Client: Which surface of the target does this antibody Fv cover?

Consultant: It lies across two helical stretches and the neighbouring loops of AFLEI, an elastase inhibitor from Aspergillus flavus. Every structure and every shift in binding discussed here is computed, not measured.

Client: The target sequence is: DPATCEKEAQFVKQELIGQPYTDAVANALQSNPIRVLHPGDMITMEYIASRLNIQVNENNEIISAHCA

The starting Fv is: VH: QVQLVQSGAEVKKPGASVKVSCKGSGYTSRNYAMHWVRQAPGQRLEWIGEIFAYFETTKYNQKFKGRVTLTVDISASTAYMELSSLRSEDTAVYYCARTNIVTGEEIWGQGTLVTVSS VL: DVVMTQSPLSLPVTPGEPASISCRSSQSLVSSKGHNNLNWYLQKPGQSPQLLIYGASNRASGVPDRFSGSGSGTDFTLKISRVEAEDVGVYYCMQSLQTPHTFGQGTKVEIK

Predicted complex (target, then binder):
Amino acid sequence: DPATCEKEAQFVKQELIGQPYTDAVANALQSNPIRVLHPGDMITMEYIASRLNIQVNENNEIISAHCA
Amino acid sequence: QVQLVQSGAEVKKPGASVKVSCKGSGYTSRNYAMHWVRQAPGQRLEWIGEIFAYFETTKYNQKFKGRVTLTVDISASTAYMELSSLRSEDTAVYYCARTNIVTGEEIWGQGTLVTVSS
Amino acid sequence: DVVMTQSPLSLPVTPGEPASISCRSSQSLVSSKGHNNLNWYLQKPGQSPQLLIYGASNRASGVPDRFSGSGSGTDFTLKISRVEAEDVGVYYCMQSLQTPHTFGQGTKVEIK
């Protein structure tokens, strides 16, 4: 659901930046699918409005989130 | 320092409903899941469901879906579990447990005995 | 539902001696992130459960270091290096990988 994804992307950006991406965080979210993006990952050109992308740094800390 | 205080024991007849409250001190943060777990006499712990307070979104054990409703009142720092169509096998101690999804801290309420008898 | 099986179900102990409790799951508890979604709880007589170990091996805040957890996948162990009188109660493992979360039968630890 794209609306769920957008709501959850904003939550991640507002509340979780700088925190580790953990199973507890994943379990709190209802977006499906969730894609975790690591530094250097190759990303498909496919756009999926309901897919929550969570971008992490090399220390597994959340730096951004968006729907695509 | 956060404590969860649950409402008092209840005696109900089959077919009735019960609503158990769970009051905490953490109303300034909504980054928690409130879990509900029960324990029938002599039995193992059984997970009922959870509510994520930030979005008030729920997950239920399918065994209870249709009979259980989890809610929160953020301004009162209180979570509620309502169980309907009670049966004698629903006699149990019902616990709330709060897990902070950022810190991982978890605290449990003292439990609420619900007795269902004719 | 993921079935959690504990062994032994009753464990009489002498204070100062070690204790070990086994937990086995019917399915792997490893998430896509590689983490084991296995918690250990202690329910002391007349009290609510309290979290001892999360993620198979991480002690919760305030839990003494005589408690340790180990294992991965489907086989997990809780150890108490030297049992104290206040450690009596029922120990439960719980998996949180899949809904519904499920608990083991419990292991009653008591002083003999």

How do we tell the residues apart?

Consultant: H: marks the binder's heavy chain and L: its light chain, while residues without a prefix belong to the target. Numbering runs sequentially along each chain, not by an antibody scheme. Each candidate is made from the current lead, initially the starting Fv, and compared with it.

Client: L:Ser96, in CDR-L3, only grazes Asn27. If the current lead acquires L:Ser96Gly, which way does binding move?

Consultant: Probably nowhere; the prediction stays flat, and serine remains. The glycine backbone hydrogen-bonds to Asn27, while other hydrogen bonds come and go elsewhere. The serine side chain seems to contribute little.

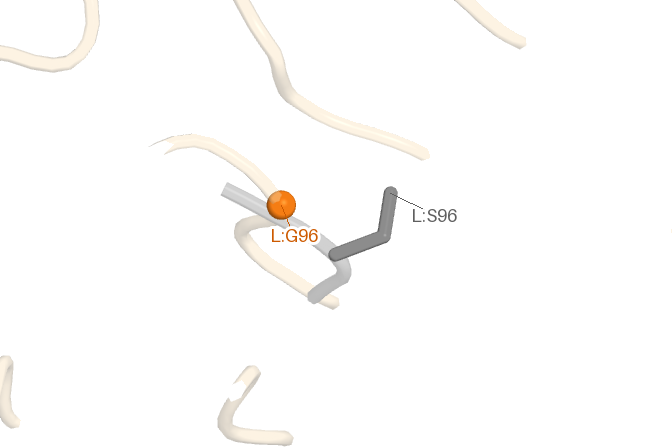
L:Ser96Gly, with no target residue near enough to draw; close-ups show old side chains in gray, new ones in orange and target residues in blue. Only one of the repeated predictions is pictured each time, with dashes for its possible hydrogen bonds; the description keeps to bonds found in a majority of the models.

Client: H:Lys59, in CDR-H2, hydrogen-bonds to the backbone of Asn27. Does H:Lys59His favour or disfavour binding?

Consultant: It strongly disfavours predicted binding, so lysine stays. The Fv can no longer be placed reliably on the target. Histidine may be too short to reach the backbone as lysine's flexible amine does.

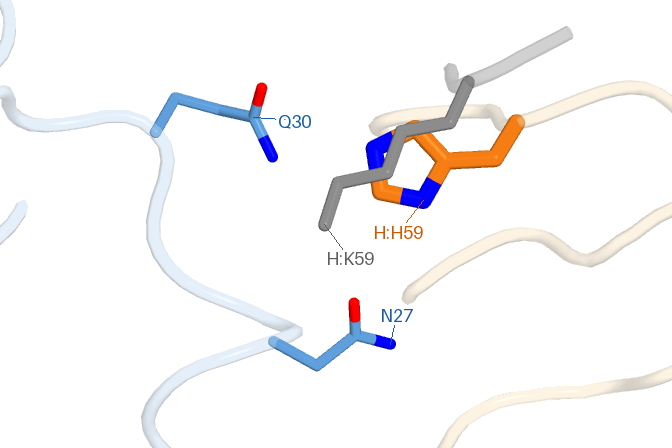
H:Lys59His with target Asn27 and Gln30.

Client: Nearby, H:Thr57 rests against Gln30. Will H:Thr57Gln let the binder engage more strongly?

Consultant: No, less strongly, by the prediction, and the change is dropped. No trustworthy arrangement emerges, so I can only suggest that a compact side chain fits beside this target loop more easily than a long one.

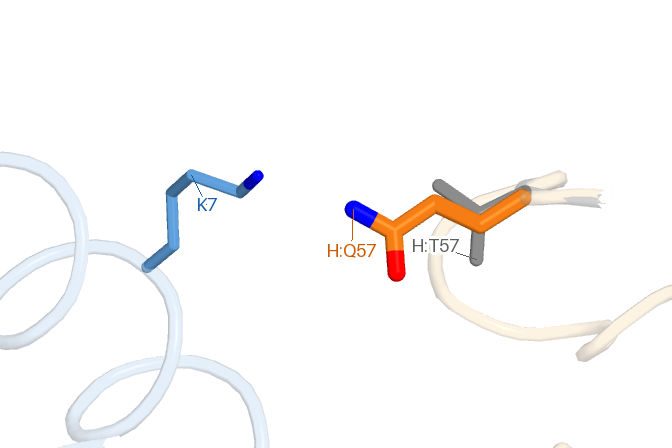
H:Thr57Gln with target Lys7, the old binder laid onto the new pose.

Client: H:Gly104, in CDR-H3, has no steady contact with the target. Does H:Gly104Glu leave binding better or worse?

Consultant: Better, as modelled, and this becomes the current lead. Glutamate settles against Ala24. No salt bridge appears, so the benefit plausibly comes from filling space that glycine leaves empty.

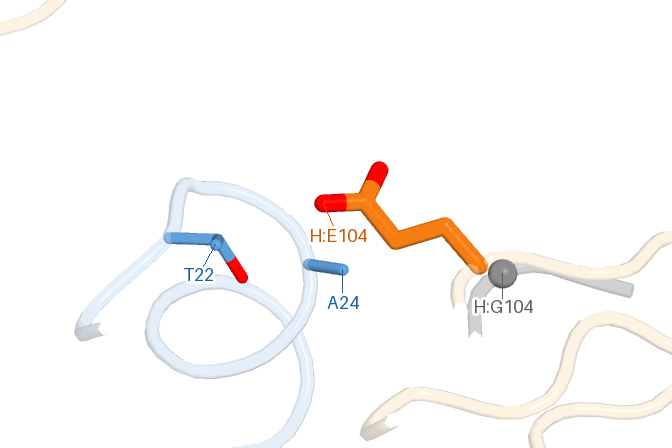
H:Gly104Glu with target Thr22 and Ala24.

Client: H:Thr99, in the same loop, also lacks a consistent partner. Where would H:Thr99Leu send binding?

Consultant: It is expected to stay level, so threonine remains. Leucine just brushes Ala24, and H:Glu104 gains contact with Thr22. The added hydrophobic bulk probably sits too far from the target to matter.

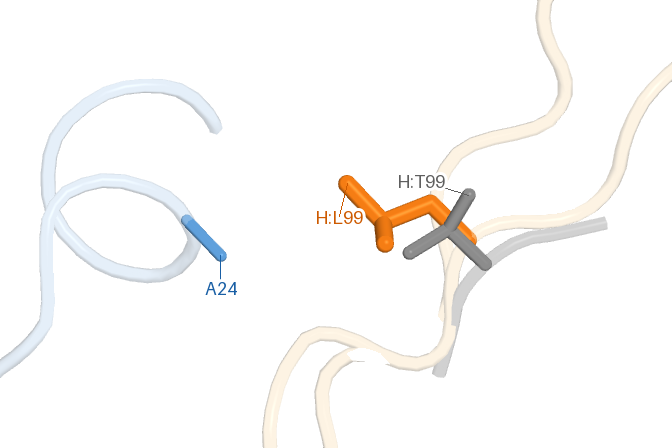
H:Thr99Leu with target Ala24.

Client: H:Tyr54, in CDR-H2, lies against Phe11 and Glu15. In CDR-L1, L:Lys33 meets Tyr21 and Asp23, and L:Asn37 skims Asp23 and Asn27. Is H:Tyr54Gly + L:Lys33Glu + L:Asn37Leu favourable or unfavourable?

Consultant: Unfavourable for predicted binding, so the set is not kept. H:Gly54 hardly reaches Phe11, L:Glu33 contacts Val36 and hydrogen-bonds to His38, and L:Leu37 leans on Asp23. Hydrogen bonds from H:Asn31 to Glu15 and L:Ser31 to Asp23 disappear. Putting leucine against a carboxylate may be costly, but this candidate cannot assign blame.

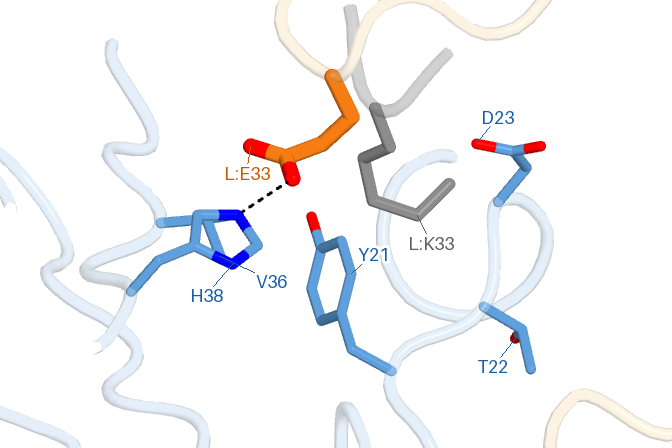
L:Lys33Glu with target Tyr21, Thr22, Asp23, Val36 and His38.

Client: H:Phe52, in CDR-H2, touches Phe11 and Ala28, H:Tyr54 touches Phe11 and Glu15, and H:Glu104 touches Ala24. Will H:Phe52Ile + H:Tyr54Asn + H:Glu104Tyr strengthen engagement?

Consultant: No, the computed binding is far weaker, and the current lead stands. The complex is too uncertain for its contacts to be read. Removing both rings from Phe11 could be responsible, as could crowding by the new tyrosine.

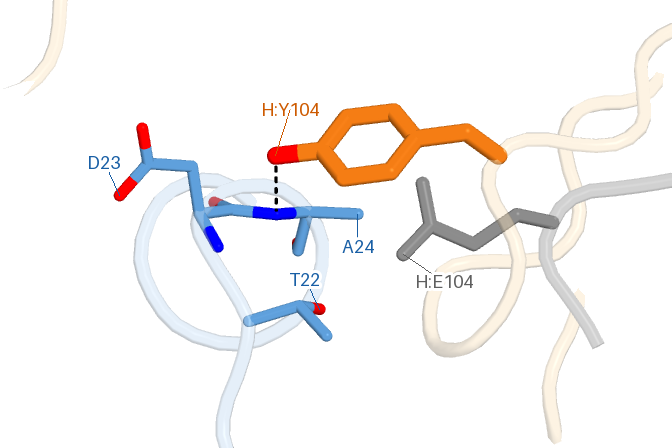
H:Glu104Tyr with target Thr22, Asp23 and Ala24.

Client: H:Phe52 spans Phe11 and Ala28, H:Thr57 meets Gln30, and L:His35, in CDR-L1, grazes Asp23. Is binding better or worse with H:Phe52Met + H:Thr57His + L:His35Tyr?

Consultant: Worse in the prediction, so none carries forward. H:Met52 scarcely reaches Ala28, and H:His57 only skims Gln30. L:Tyr35 does rest on Asp23, and H:Arg30 forms a salt bridge with Glu15, but other hydrogen bonds to both acids are lost. Looser CDR-H2 packing may outweigh the gains, though no change is isolated.

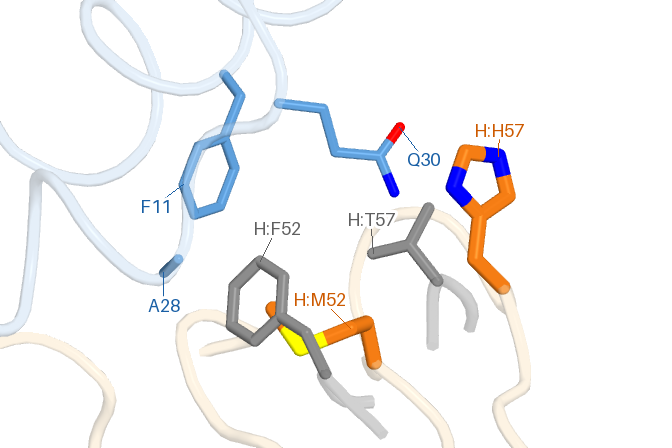
H:Phe52Met + H:Thr57His with target Phe11, Ala28 and Gln30.

Client: H:Phe55, in CDR-H2, lies along a helix at Lys7, Glu8 and Phe11. Which direction does binding take with H:Phe55Tyr?

Consultant: Sharply downward, the prediction says, and the change is rejected. No dependable pose remains to explain it. Tyrosine adds only a hydroxyl, so perhaps this spot lacks the room or the hydrogen-bond partner for one.

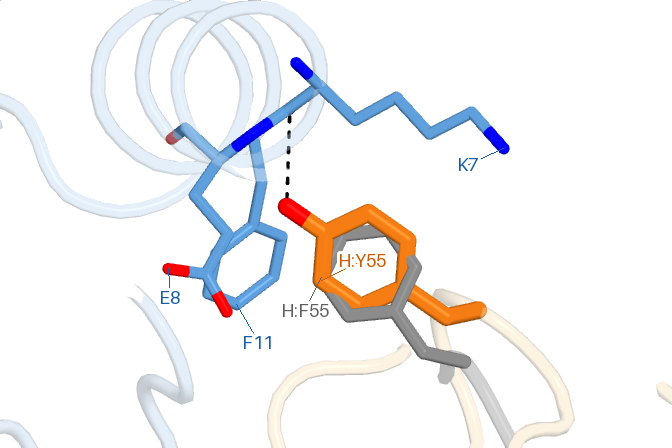
H:Phe55Tyr with target Lys7, Glu8 and Phe11.

Client: H:Ala33, in CDR-H1, makes no lasting contact, while H:Tyr54 covers Phe11 and Glu15, and H:Phe55 covers Lys7, Glu8 and Phe11. Does H:Ala33Leu + H:Tyr54Gly + H:Phe55Leu favour or disfavour binding?

Consultant: It favours modelled binding, and all three enter the current lead. H:Leu33 reaches Ala28, H:Gly54 brushes Phe11, and H:Leu55 holds Lys7 and Phe11. H:Ile101 trades Ala28 for Leu16, and the backbones of H:Thr58 and H:Ile101 hydrogen-bond to Gln30 and Thr22, respectively. A slimmer CDR-H2 may let the Fv seat more closely, but the credit belongs to the set.

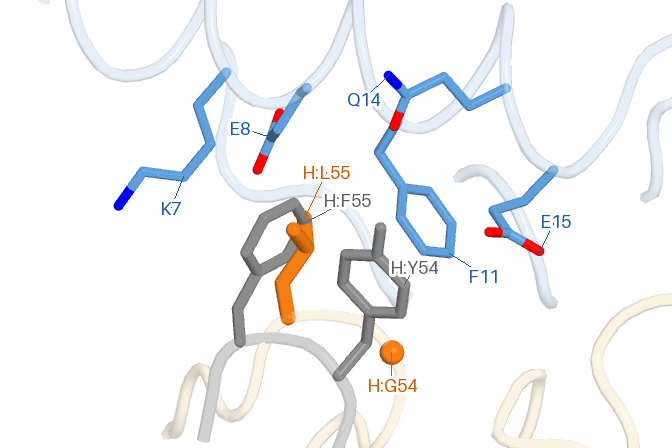
H:Phe55Leu + H:Tyr54Gly with target Lys7, Glu8, Phe11, Gln14 and Glu15.

Client: H:Arg30, in CDR-H1, has no stable partner in the current lead. Will H:Arg30Trp make the Fv hold more strongly?

Consultant: No, it is predicted to hold less strongly, so arginine stays. Tryptophan lies against Phe11 and Glu15, but among other shifts H:Glu104 leaves Thr22 and L:His35 loses its hydrogen bond to Asp23. A bulky ring here may disturb the fit elsewhere.

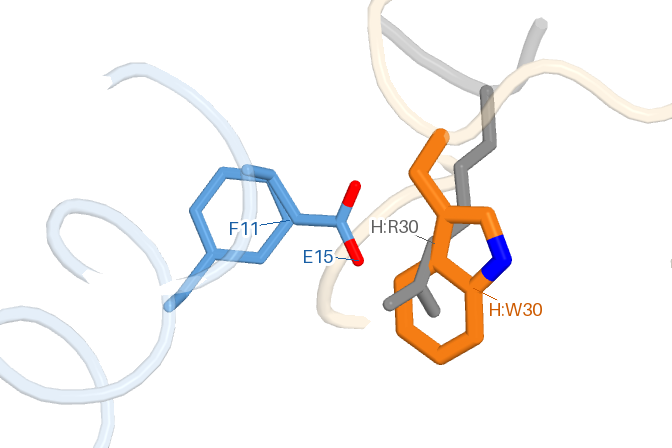
H:Arg30Trp with target Phe11 and Glu15.

Client: H:Leu33 sits against Ala28. Does H:Leu33Asn come out better or worse?

Consultant: Neither; computed binding looks about equal, and leucine is retained. Asparagine makes no steady contact, while H:Ile101 picks up Ala28 and gives up Leu16 and its bond to Thr22. This suggests that leucine is not essential to the gain from the set it belongs to.

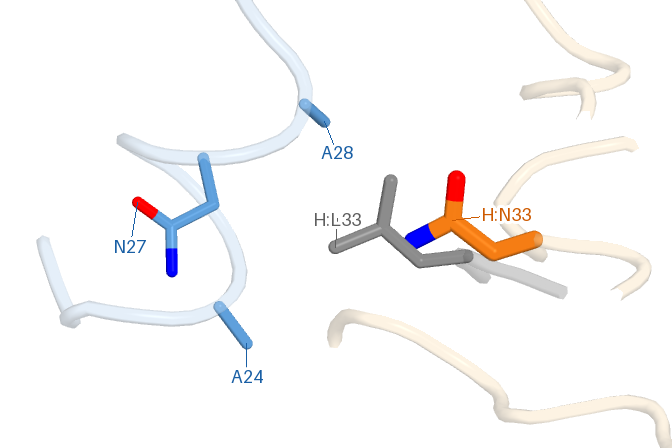
H:Leu33Asn with target Ala24, Asn27 and Ala28.

Client: H:Lys59 still bonds to the Asn27 backbone. Suppose the current lead takes H:Lys59Phe; where does binding go?

Consultant: Downward, going by the prediction, so lysine is kept. The ring contacts Leu29 and Gln30 but cannot donate a hydrogen bond. Together with the histidine result, that points to a need for a long, flexible donor.

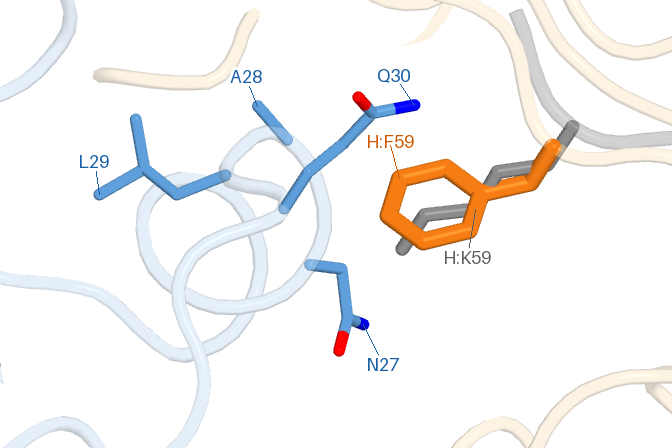
H:Lys59Phe with target Asn27, Ala28, Leu29 and Gln30.

Client: L:Lys33 now rests on Tyr21 and forms a salt bridge with Asp23. Does L:Lys33Glu alone help or hinder?

Consultant: It helps predicted binding and joins the current lead. Glutamate contacts Val36 on a strand and hydrogen-bonds to His38, while H:Lys59 adds a bond to the Leu29 backbone. The new partners apparently repay the lost salt bridge. The earlier losing set contains this same change, which shows how a combination can hide a useful member.

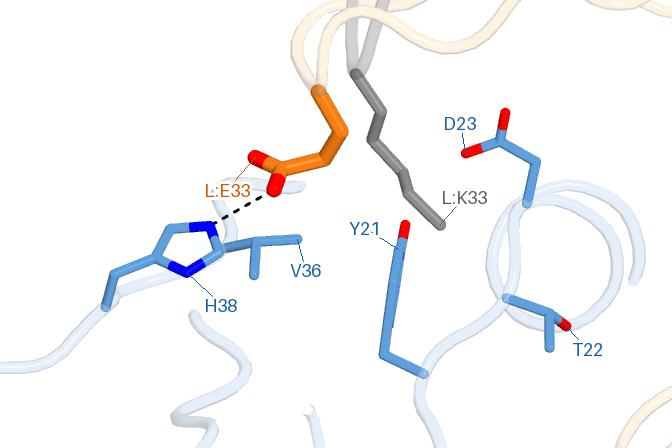
L:Lys33Glu with target Tyr21, Thr22, Asp23, Val36 and His38.

Client: L:Ser96 now hydrogen-bonds to Asn27 through its backbone. Will the binder engage more strongly with L:Ser96Asp?

Consultant: No, about as strongly, as modelled, so serine stays. Aspartate makes the same bond. A main-chain contact would explain why serine, glycine and aspartate all fare alike.

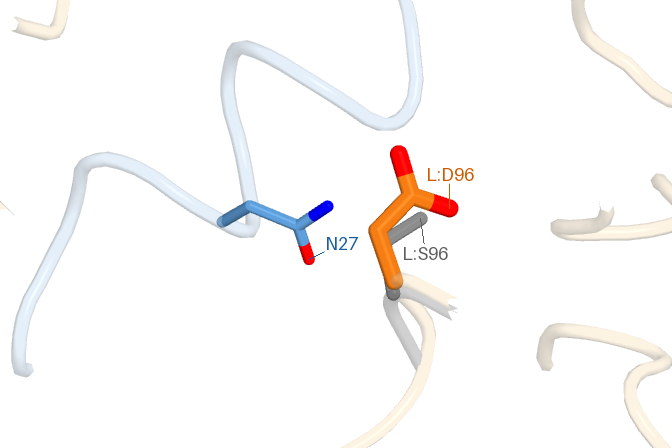
L:Ser96Asp with target Asn27.

Client: H:Ile101, in CDR-H3, nestles among Leu16, Ala24 and Val25, with its backbone bonded to Thr22. Is H:Ile101Trp better or worse than the current lead?

Consultant: Far worse in predicted binding, and isoleucine remains. Tryptophan keeps the backbone bond and touches Leu16, Val25 and Ala28, but H:Val102 leaves Gln19 and L:His35 loses its bond to Asp23. The indole is probably too large for this hydrophobic patch and displaces neighbouring contacts.

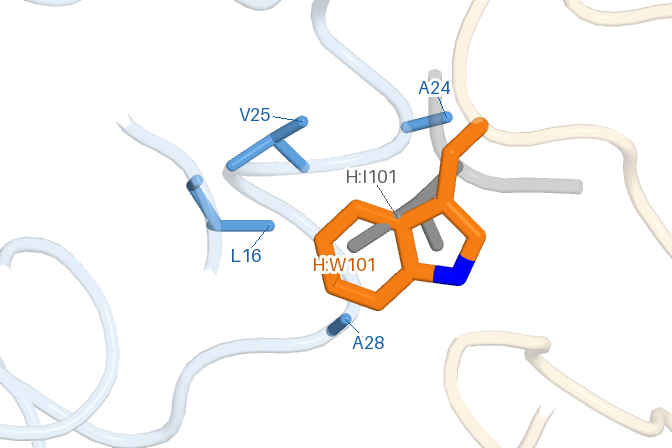
H:Ile101Trp with target Leu16, Ala24, Val25 and Ala28.

Client: On the light chain, L:His101 in CDR-L3 has no regular contact with the target. How would binding move with L:His101Tyr?

Consultant: Slightly upward, by the prediction, and the change is carried forward. Tyrosine just reaches Asn27, and H:Ile101 regains Ala28. The larger ring may improve the seating, though such faint contact explains little.

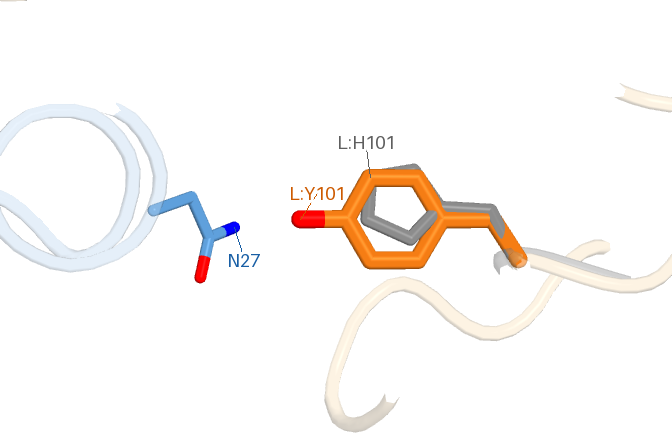
L:His101Tyr with target Asn27.

Client: H:Thr99 now brushes Ala24. In this setting, does H:Thr99Leu favour or disfavour binding?

Consultant: It is predicted to do neither, so threonine stays. Leucine likewise only skims Ala24. L:Ser31 gains a bond to Asp23, while heavy-chain contacts with Asn27 and Leu16 slip away. Again the position looks peripheral.

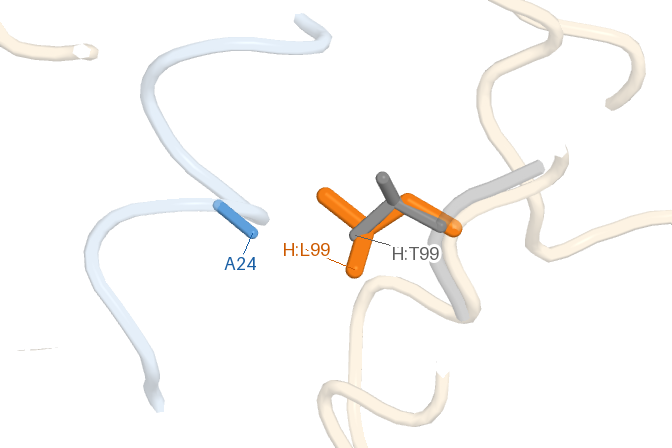
H:Thr99Leu with target Ala24.

Client: L:Ser31, in CDR-L1, makes only glancing contact with Asp23. Will L:Ser31Asn give stronger engagement?

Consultant: Yes, slightly stronger in the model, and it becomes the current lead. Asparagine hydrogen-bonds to Asp23, plausibly because its amide reaches farther than serine's hydroxyl. Some contacts with Asn27 and Ala28 are lost, which may limit the gain.

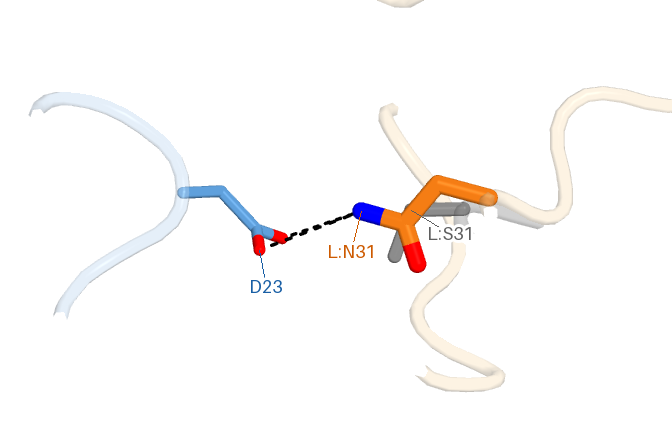
L:Ser31Asn with target Asp23.

Client: Which candidate ranks highest overall?

Consultant: That one, carrying H:Ala33Leu + H:Tyr54Gly + H:Phe55Leu + H:Gly104Glu + L:Ser31Asn + L:Lys33Glu + L:His101Tyr. Its predicted binding is far better than that of the starting Fv, and its interface is modelled with confidence.

Its sequence is: VH: QVQLVQSGAEVKKPGASVKVSCKGSGYTSRNYLMHWVRQAPGQRLEWIGEIFAGLETTKYNQKFKGRVTLTVDISASTAYMELSSLRSEDTAVYYCARTNIVTEEEIWGQGTLVTVSS VL: DVVMTQSPLSLPVTPGEPASISCRSSQSLVNSEGHNNLNWYLQKPGQSPQLLIYGASNRASGVPDRFSGSGSGTDFTLKISRVEAEDVGVYYCMQSLQTPYTFGQGTKVEIK

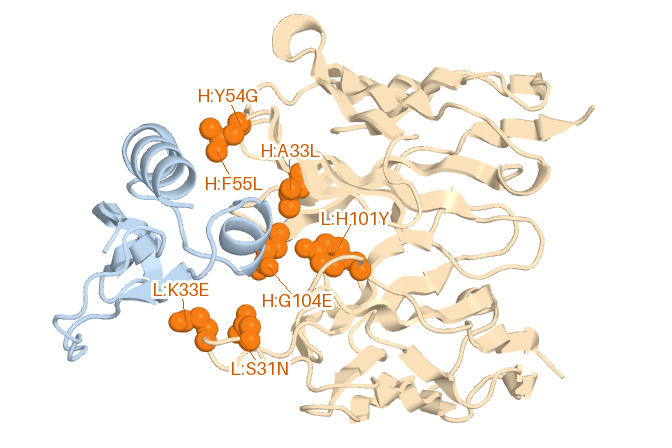
The whole final complex, with the target in pale blue, the binder in pale orange and side chains that differ from the start as orange spheres.

Client: So what does this target want from a binder?

Consultant: The predictions favour well-fitted hydrophobic side chains against its helices: H:Ile101 among Leu16, Ala24 and Val25, H:Phe52 across Phe11 and Ala28, and H:Leu55 on Phe11. The leucine arrives together with a glycine at H:54, so the evidence supports those two only as part of a set.

Around that core, they favour polar groups with enough reach. H:Lys59 donates to the backbone of Asn27 and Leu29, L:Asn31 and L:His35 bond to Asp23, and L:Glu33 bonds to His38. Compact H:Thr57 suits Gln30, H:Glu104 fills space beside Thr22, and tyrosine at L:101 adds a little. The substitutions tried singly at H:33, H:99 and L:96 make little difference.

They disfavour rings in place of H:Lys59, glutamine at H:57, tyrosine at H:55 and tryptophan at H:30 or H:101. Extra bulk can make new contacts and still lower predicted binding, so the preference is for side chains that fit without disturbing the surrounding hydrogen bonds.